# Mutations in a minibinder against a Pieridae Kunitz domain protein

The target is a BPTI/Kunitz inhibitor domain-containing protein from the butterfly family Pieridae.

Target sequence: MLKTGIIFFCIASYVSSSVNKTKEIEDKELMNVDSNMACKMQPNGYDCSGKGKFTPVFYYDILLEDCKTTYIGQCPYQFNTYDNLRTCYEACRDCTRKEIKGNISPKVYCRLQPDFGRCNSYHPMWFFDLSTRSCKGFSYSGCGGNVNRFDTHQDCVAACSELI

Its binding site includes a strand from Ser134 to Ser139, the nearby Trp126, a loop from Phe116 to Tyr122, and a stretch of charged residues and leucines from Asp61 to Lys68.

The 87-residue minibinder starts as: MSEEEFEVLTLEDVEEIAKELNVEEHPYIKRNGQVTLRSYREITEEELKKAFSKYGEVEVKKLVEDQWYVRLIKGKSAAHIYVDIEE

Here is the predicted structure of the unmutated complex.
Amino acid sequence: MLKTGIIFFCIASYVSSSVNKTKEIEDKELMNVDSNMACKMQPNGYDCSGKGKFTPVFYYDILLEDCKTTYIGQCPYQFNTYDNLRTCYEACRDCTRKEIKGNISPKVYCRLQPDFGRCNSYHPMWFFDLSTRSCKGFSYSGCGGNVNRFDTHQDCVAACSELI
Amino acid sequence: MSEEEFEVLTLEDVEEIAKELNVEEHPYIKRNGQVTLRSYREITEEELKKAFSKYGEVEVKKLVEDQWYVRLIKGKSAAHIYVDIEE
Repeated sequence: MLKTGIIFFCIASYVSSSVNKTKEIEDKELMNVDSNMACKMQPNGYDCSGKGKFTPVFYYDILLEDCKTTYIGQCPYQFNTYDNLRTCYEACRDCTRKEIKGNISPKVYCRLQPDFGRCNSYHPMWFFDLSTRSCKGFSYSGCGGNVNRFDTHQDCVAACSELI
Repeated sequence: MSEEEFEVLTLEDVEEIAKELNVEEHPYIKRNGQVTLRSYREITEEELKKAFSKYGEVEVKKLVEDQWYVRLIKGKSAAHIYVDIEE
């Protein structure tokens, strides 16, 4: 028997006027990103609101293995963003470069920081840059790394097109 | 010493290059030797060649409208620099 109690559920999560109380737009994969994965992601510096409003934050740079500063935009999902240096280190200093398991979709892997890998070669490759919503070049070592890595600019644009 | 590995660019070198190019973001050298510079102004190919040529042989390529790649060769070693142009 379905109870009408389900109905009042809609009202409680209502109105954009209580706006910051509910998660009206939900992406289960992005909501399930754990703290270890979050440290490997790009802060989102895109101007999502269009208002030119940016916030200084600390983030963990996987290739530096250190925290540094950047600016983020008003975007619905932010990962790897911390209010101060201590919080960044506490969250991410044990972040390892362990393999990213398969079965992640472009909405997640296109948000990963580009990762050079563990070898000593130099291969020009492409990655999706979340803050500019465009594909950029970077150097890849030949082994390790993550799936935000493409042989051509065209392949990168095709794979990450839903985030452009 | 029978084999000496020369660093192509030091952090001090990269800081001087950033200063010459009027780049605001403090540069870092990644653990793989890759450098990324971020500029809020347009930078020309000629400016890049001039700034980097003091350190070795320079190859400059525009990868996309808002990104340059610079390859700097010094002896048997190379440095790889990405110059991002921000709005």

All complexes described here are computational models, and all outcomes are predictions rather than measurements. Each variant is built from and compared with the reference, the best design up to that point.

## Y82Q

Binder Tyr82 lies against target Gly137 and Phe138 and hydrogen bonds to the backbone of Phe138 and Ser139 and to the Ser139 side chain. With glutamine here, predicted affinity is far lower. The variant cannot be placed reliably on the target. Glutamine probably lacks the reach and flat surface that let tyrosine both cover the strand and bond to it.

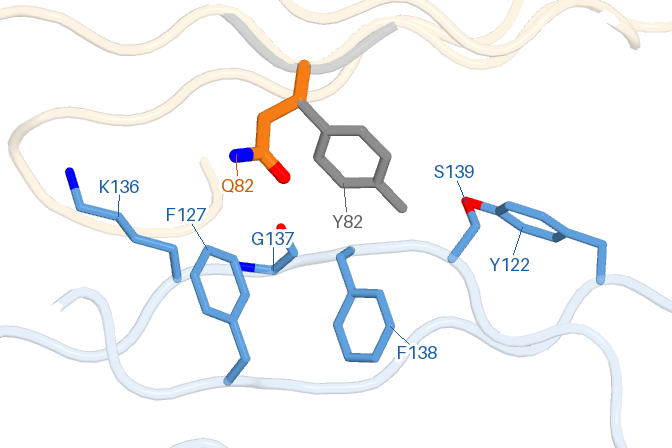
Y82Q overlaid on the reference pose, with the old side chain gray, the new one orange, and target residues including Gly137, Phe138 and Ser139 blue. Dashes in these pictures mark polar contacts in a single prediction; the text counts only contacts that most of the models share.

## Q34E and Q67N

Binder Gln34 hydrogen bonds to the backbone of target Ser139, while binder Gln67 bonds to that of target Gly137 and rests on Lys136. The variant is predicted to bind far worse. Its pose is uncertain. Glutamate cannot donate a hydrogen bond as glutamine does, and asparagine may be too short to reach the strand, so either mutation could be responsible.

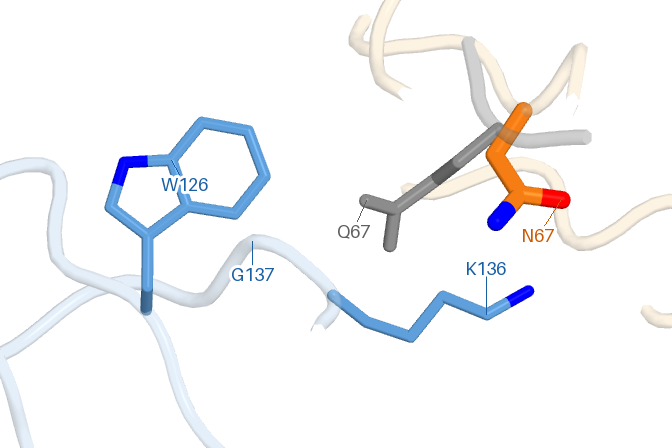
Q67N superposed on the reference pose, near target Trp126, Lys136 and Gly137.

## R31Y and N32V

In a binder loop, Arg31 sits near the similarly charged target Arg97, and its neighbor Asn32 touches target Phe116. Predicted affinity decreases. The new tyrosine meets target Leu64 and the valine stays on Phe116, but the binder shifts. Its Gln34 gains target Phe138, its Tyr28 leaves target Leu64 and Lys68, and its Lys30 leaves target Leu63. These losses may outweigh any relief of charge repulsion.

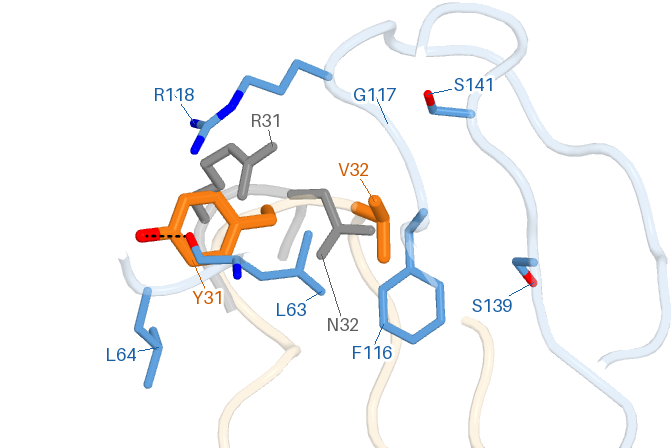
R31Y and N32V with target Leu63, Leu64, Phe116 and Arg118.

## H80F

Binder His80, in the fifth strand, rests against target Tyr122. The phenylalanine variant is predicted to bind worse. The new ring also meets Tyr122, so the contacts do not explain the difference, although histidine's polarity may matter.

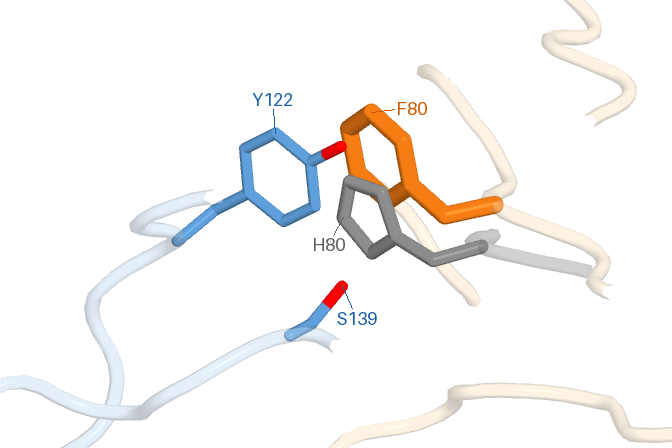
H80F beside target Tyr122 and Ser139.

## R31Q and H80V

This variant replaces binder Arg31, near target Arg97, and binder His80, on target Tyr122. Predicted affinity is lower. The glutamine finds no lasting partner, the valine still touches Tyr122, and binder Gln34 adds a hydrogen bond to target Ser139. Losing the histidine is a plausible cause, given H80F, but its share is not isolated.

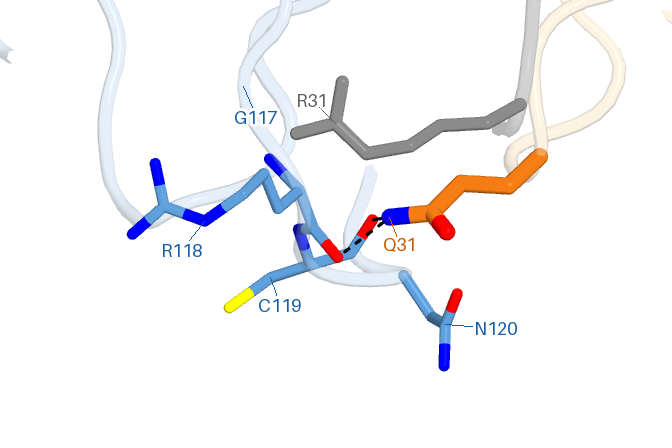
R31Q near target Gly117 to Asn120, with the reference overlaid on the variant's pose.

## H26D and P27V

Neither His26 nor Pro27, in the binder's first strand, keeps in contact with the target. Predicted affinity increases, and this variant becomes the reference. Binder Asp26 forms a salt bridge with target Lys68, and binder Val27 grazes target Leu64. Binder Tyr28 trades target Lys68 for packing against Leu63 and Phe116 and a hydrogen bond to Asp61. Both the charge pairing and a strand freed of proline's constraint may contribute.

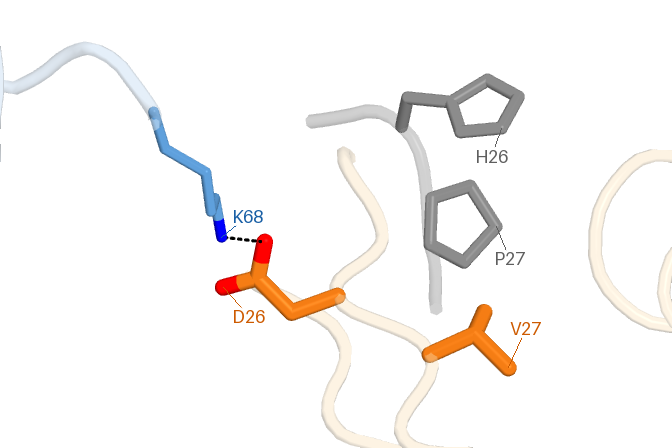
H26D and P27V near target Lys68, with the earlier binder overlaid on the variant's pose.

## D26G and Q34R

Binder Asp26 pairs with target Lys68, and binder Gln34 now touches target Phe116 as well as the Ser139 backbone. Predicted affinity decreases sharply. Glycine gives up the salt bridge. The arginine contacts target Phe116, Tyr122 and Ser139, bonding to the Ser139 side chain and Ser121 backbone. Meanwhile, binder Tyr28 loses target Asp61 and Phe116, and binder Tyr82 loses its bond to the target Phe138 backbone. The added contacts apparently cannot offset these losses.

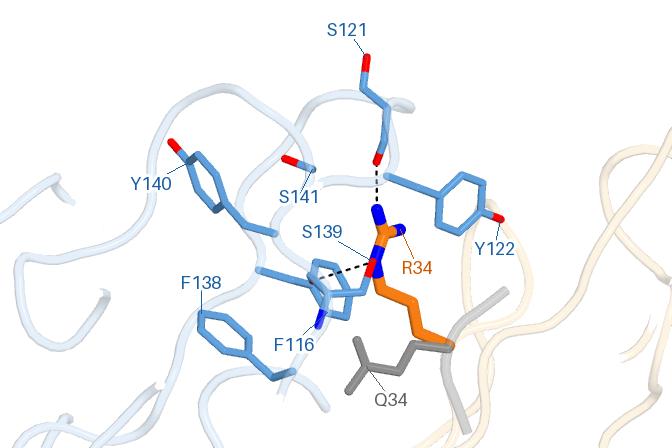
Q34R among target Phe116, Ser121, Tyr122 and Ser139.

## Q34L and D66E

Binder Gln34 bonds to the target Ser139 backbone, and binder Asp66, in a loop, forms a salt bridge with target Lys136. With both replaced, predicted affinity is much lower. The leucine keeps only target Phe116, and the glutamate merely brushes Ser134. Binder Asp84 takes over the pairing with Lys136, while binder Tyr82 no longer packs against Ser139. The lost backbone bond, the longer acidic side chain, or both may loosen the fit along the strand.

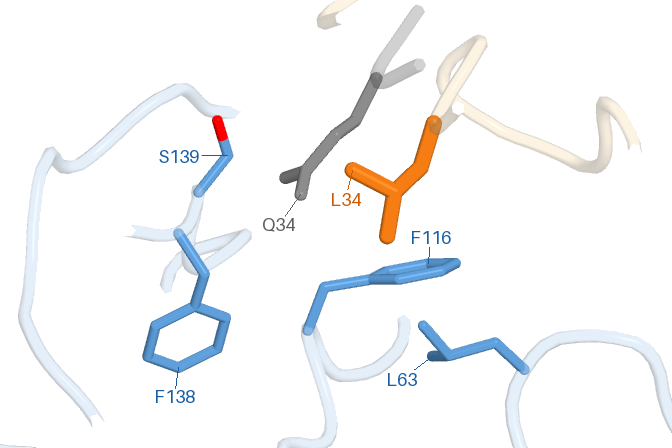
Q34L with target Leu63, Phe116, Phe138 and Ser139.

## L63V and Y69I

The binder's own Leu63, in its third strand, lightly touches target Trp126 and Gly137. Its Tyr69, in the fourth, packs against target Tyr122 and hydrogen bonds to it. This variant is predicted to bind much worse. No dependable pose emerges. Isoleucine lacks the ring and hydroxyl that suit Tyr122, a likely cost, though the shorter valine may also matter.

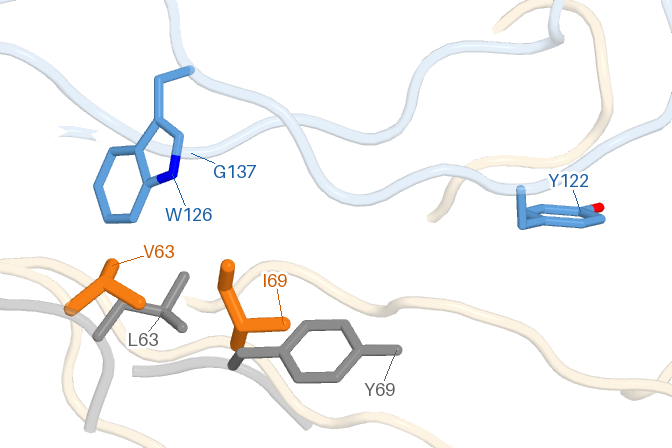
L63V and Y69I with target Tyr122, Trp126 and Gly137.

## K30R

In the current reference, binder loop residue Lys30 leans on target Phe116. Predicted affinity decreases with arginine. That contact persists, but binder Tyr28 parts from target Leu63 and Phe116, suggesting that the broader guanidinium group crowds it out.

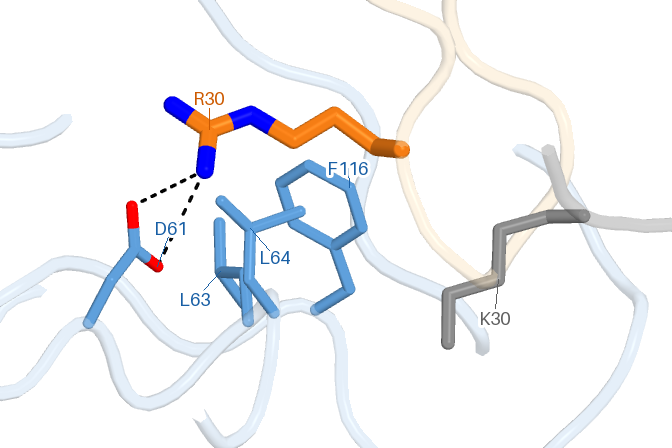
K30R near target Asp61, Leu63, Leu64 and Phe116, with the reference overlaid on the variant's pose.

## R31F

Binder Arg31 now makes only glancing contact with target Asn120. The phenylalanine variant is predicted to bind better and becomes the reference. The ring lies against target Leu63, Phe116, Gly117 and Arg118. Binder Lys30 gains a salt bridge with target Glu65, and binder Asn32 meets target Asn120 and bonds to its backbone, although binder Tyr28 loses its bond to target Asp61.

Burial of nonpolar surface probably drives the gain. The earlier tyrosine at this position settled elsewhere, perhaps because of its hydroxyl, the accompanying N32V or the different first strand.

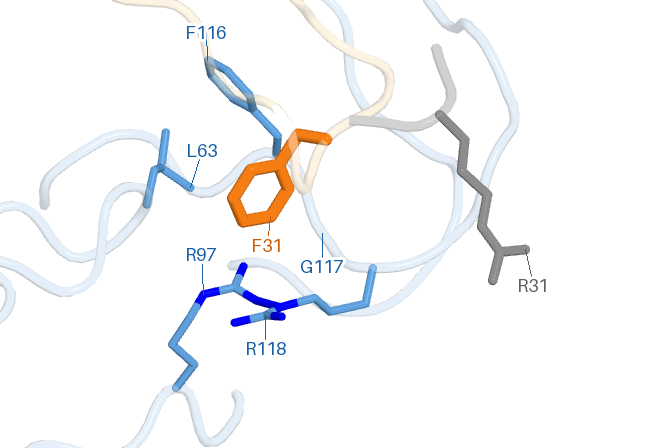
R31F with target Leu63, Phe116, Gly117 and Arg118, the earlier binder overlaid on the variant's pose.

## L11E and A78Q

Binder Leu11, in the first helix, and Ala78, in the fifth strand, have no stable partners on the target. Predicted affinity is lower for this pair of mutations. Neither new residue engages the target, yet binder Tyr28 loses target Leu63, Leu64 and Phe116. Binder Ile29 reaches Phe116 instead, and binder Glu86 approaches the likewise negative target Asp129. The effect seems indirect, possibly acting through the binder's fold.

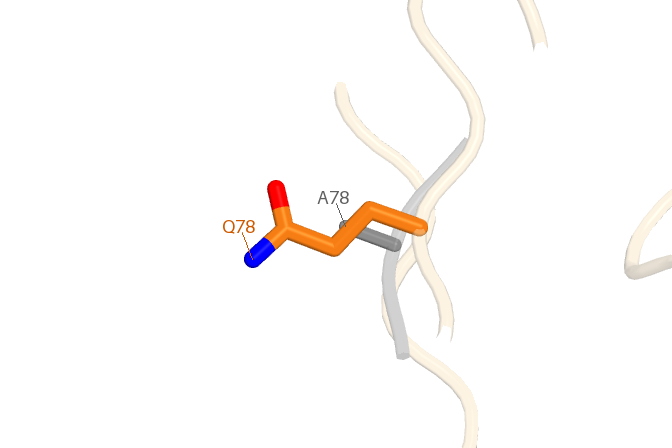
A78Q, with no target residue close enough to draw.

## V27W

Binder Val27 only skims target Leu64. With tryptophan, predicted affinity decreases greatly. The indole makes no persistent contact, and binder Phe31 separates from target Leu63, Phe116 and Gly117. The added bulk may distort the first strand and the loop after it.

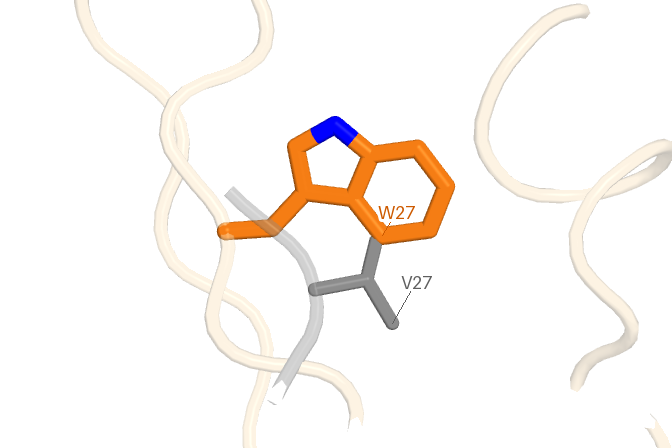
V27W, with no target residue within drawing range.

## Y28F and A78Q

Binder Tyr28 covers target Leu63, Leu64 and Phe116, whereas binder Ala78 lies outside the interface. Predicted affinity is far lower. The new phenylalanine does not hold on to the target, binder Lys30 loses target Glu65, and binder Phe31 loses target Leu63 and Phe116. The tyrosine hydroxyl may help orient this region, despite having no target hydrogen bond in the reference. However, position 28 disengages in both variants carrying A78Q, so that mutation may share responsibility.

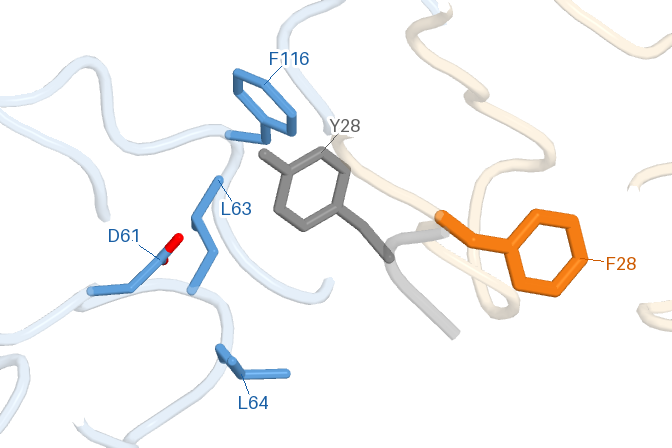
Y28F with target Asp61, Leu63, Leu64 and Phe116.

## V23T and F31R

Binder Val23 sits in a loop without lasting target contact, while binder Phe31 spans target Leu63 and Phe116 to Arg118. The variant is predicted to bind worse. The threonine finds no partner, and the arginine again just grazes target Asn120. Binder Lys30 and Asn32 lose target Glu65 and Asn120, respectively. This mirrors R31F and points to the missing ring, though an effect of V23T cannot be excluded.

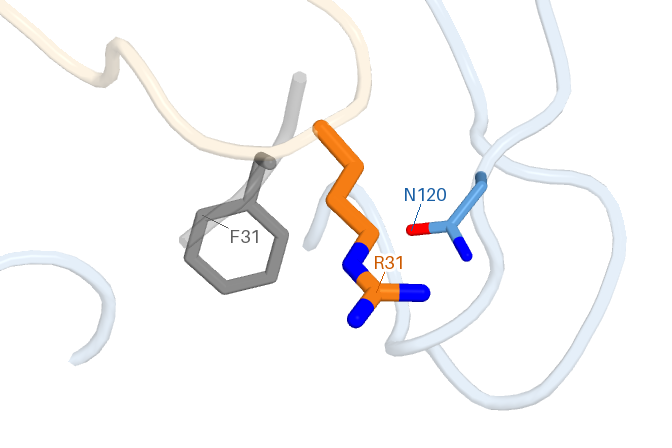
F31R near target Asn120, with the reference overlaid on the variant's pose.

## The design with H26D, P27V and R31F

The best design carries these three mutations. It is predicted to bind far better than the starting design, and its interface is modeled with confidence.

Final sequence: MSEEEFEVLTLEDVEEIAKELNVEEDVYIKFNGQVTLRSYREITEEELKKAFSKYGEVEVKKLVEDQWYVRLIKGKSAAHIYVDIEE

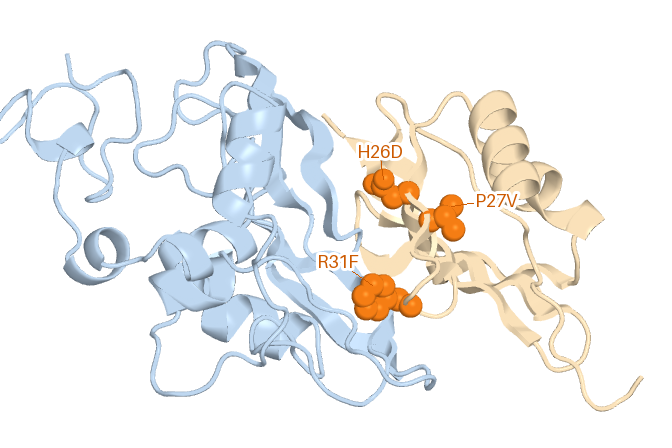
The final complex, with the target pale blue, the binder pale orange, and the side chains from H26D, P27V and R31F as orange spheres.

Along target Lys136 to Ser139, the predictions favor binder side chains that reach and hydrogen bond to the backbone: Tyr82 most clearly, and Gln34 and Gln67 on the evidence of paired mutations. Around them, they favor binder Asp66 opposite target Lys136 and the polar rings of binder Tyr69 and His80 at target Tyr122. The binder's aliphatic Leu63 and Val64 cover target Trp126.

On the nonpolar patch around target Leu63, Leu64 and Phe116, the preferred binder residues are the aromatic Tyr28 and Phe31. At its rim, binder Asp26 and Lys30 complement the charges of target Lys68 and Glu65, and binder Asn32 bonds to the target Asn120 backbone.

The predictions disfavor shortening the binder's strand-binding side chains or removing their hydrogen bond donors, replacing its His80 with a nonpolar residue, and adding bulk at its positions 27 or 30. Even conservative or distant mutations can lower predicted affinity, often while dislodging binder Tyr28 or Phe31.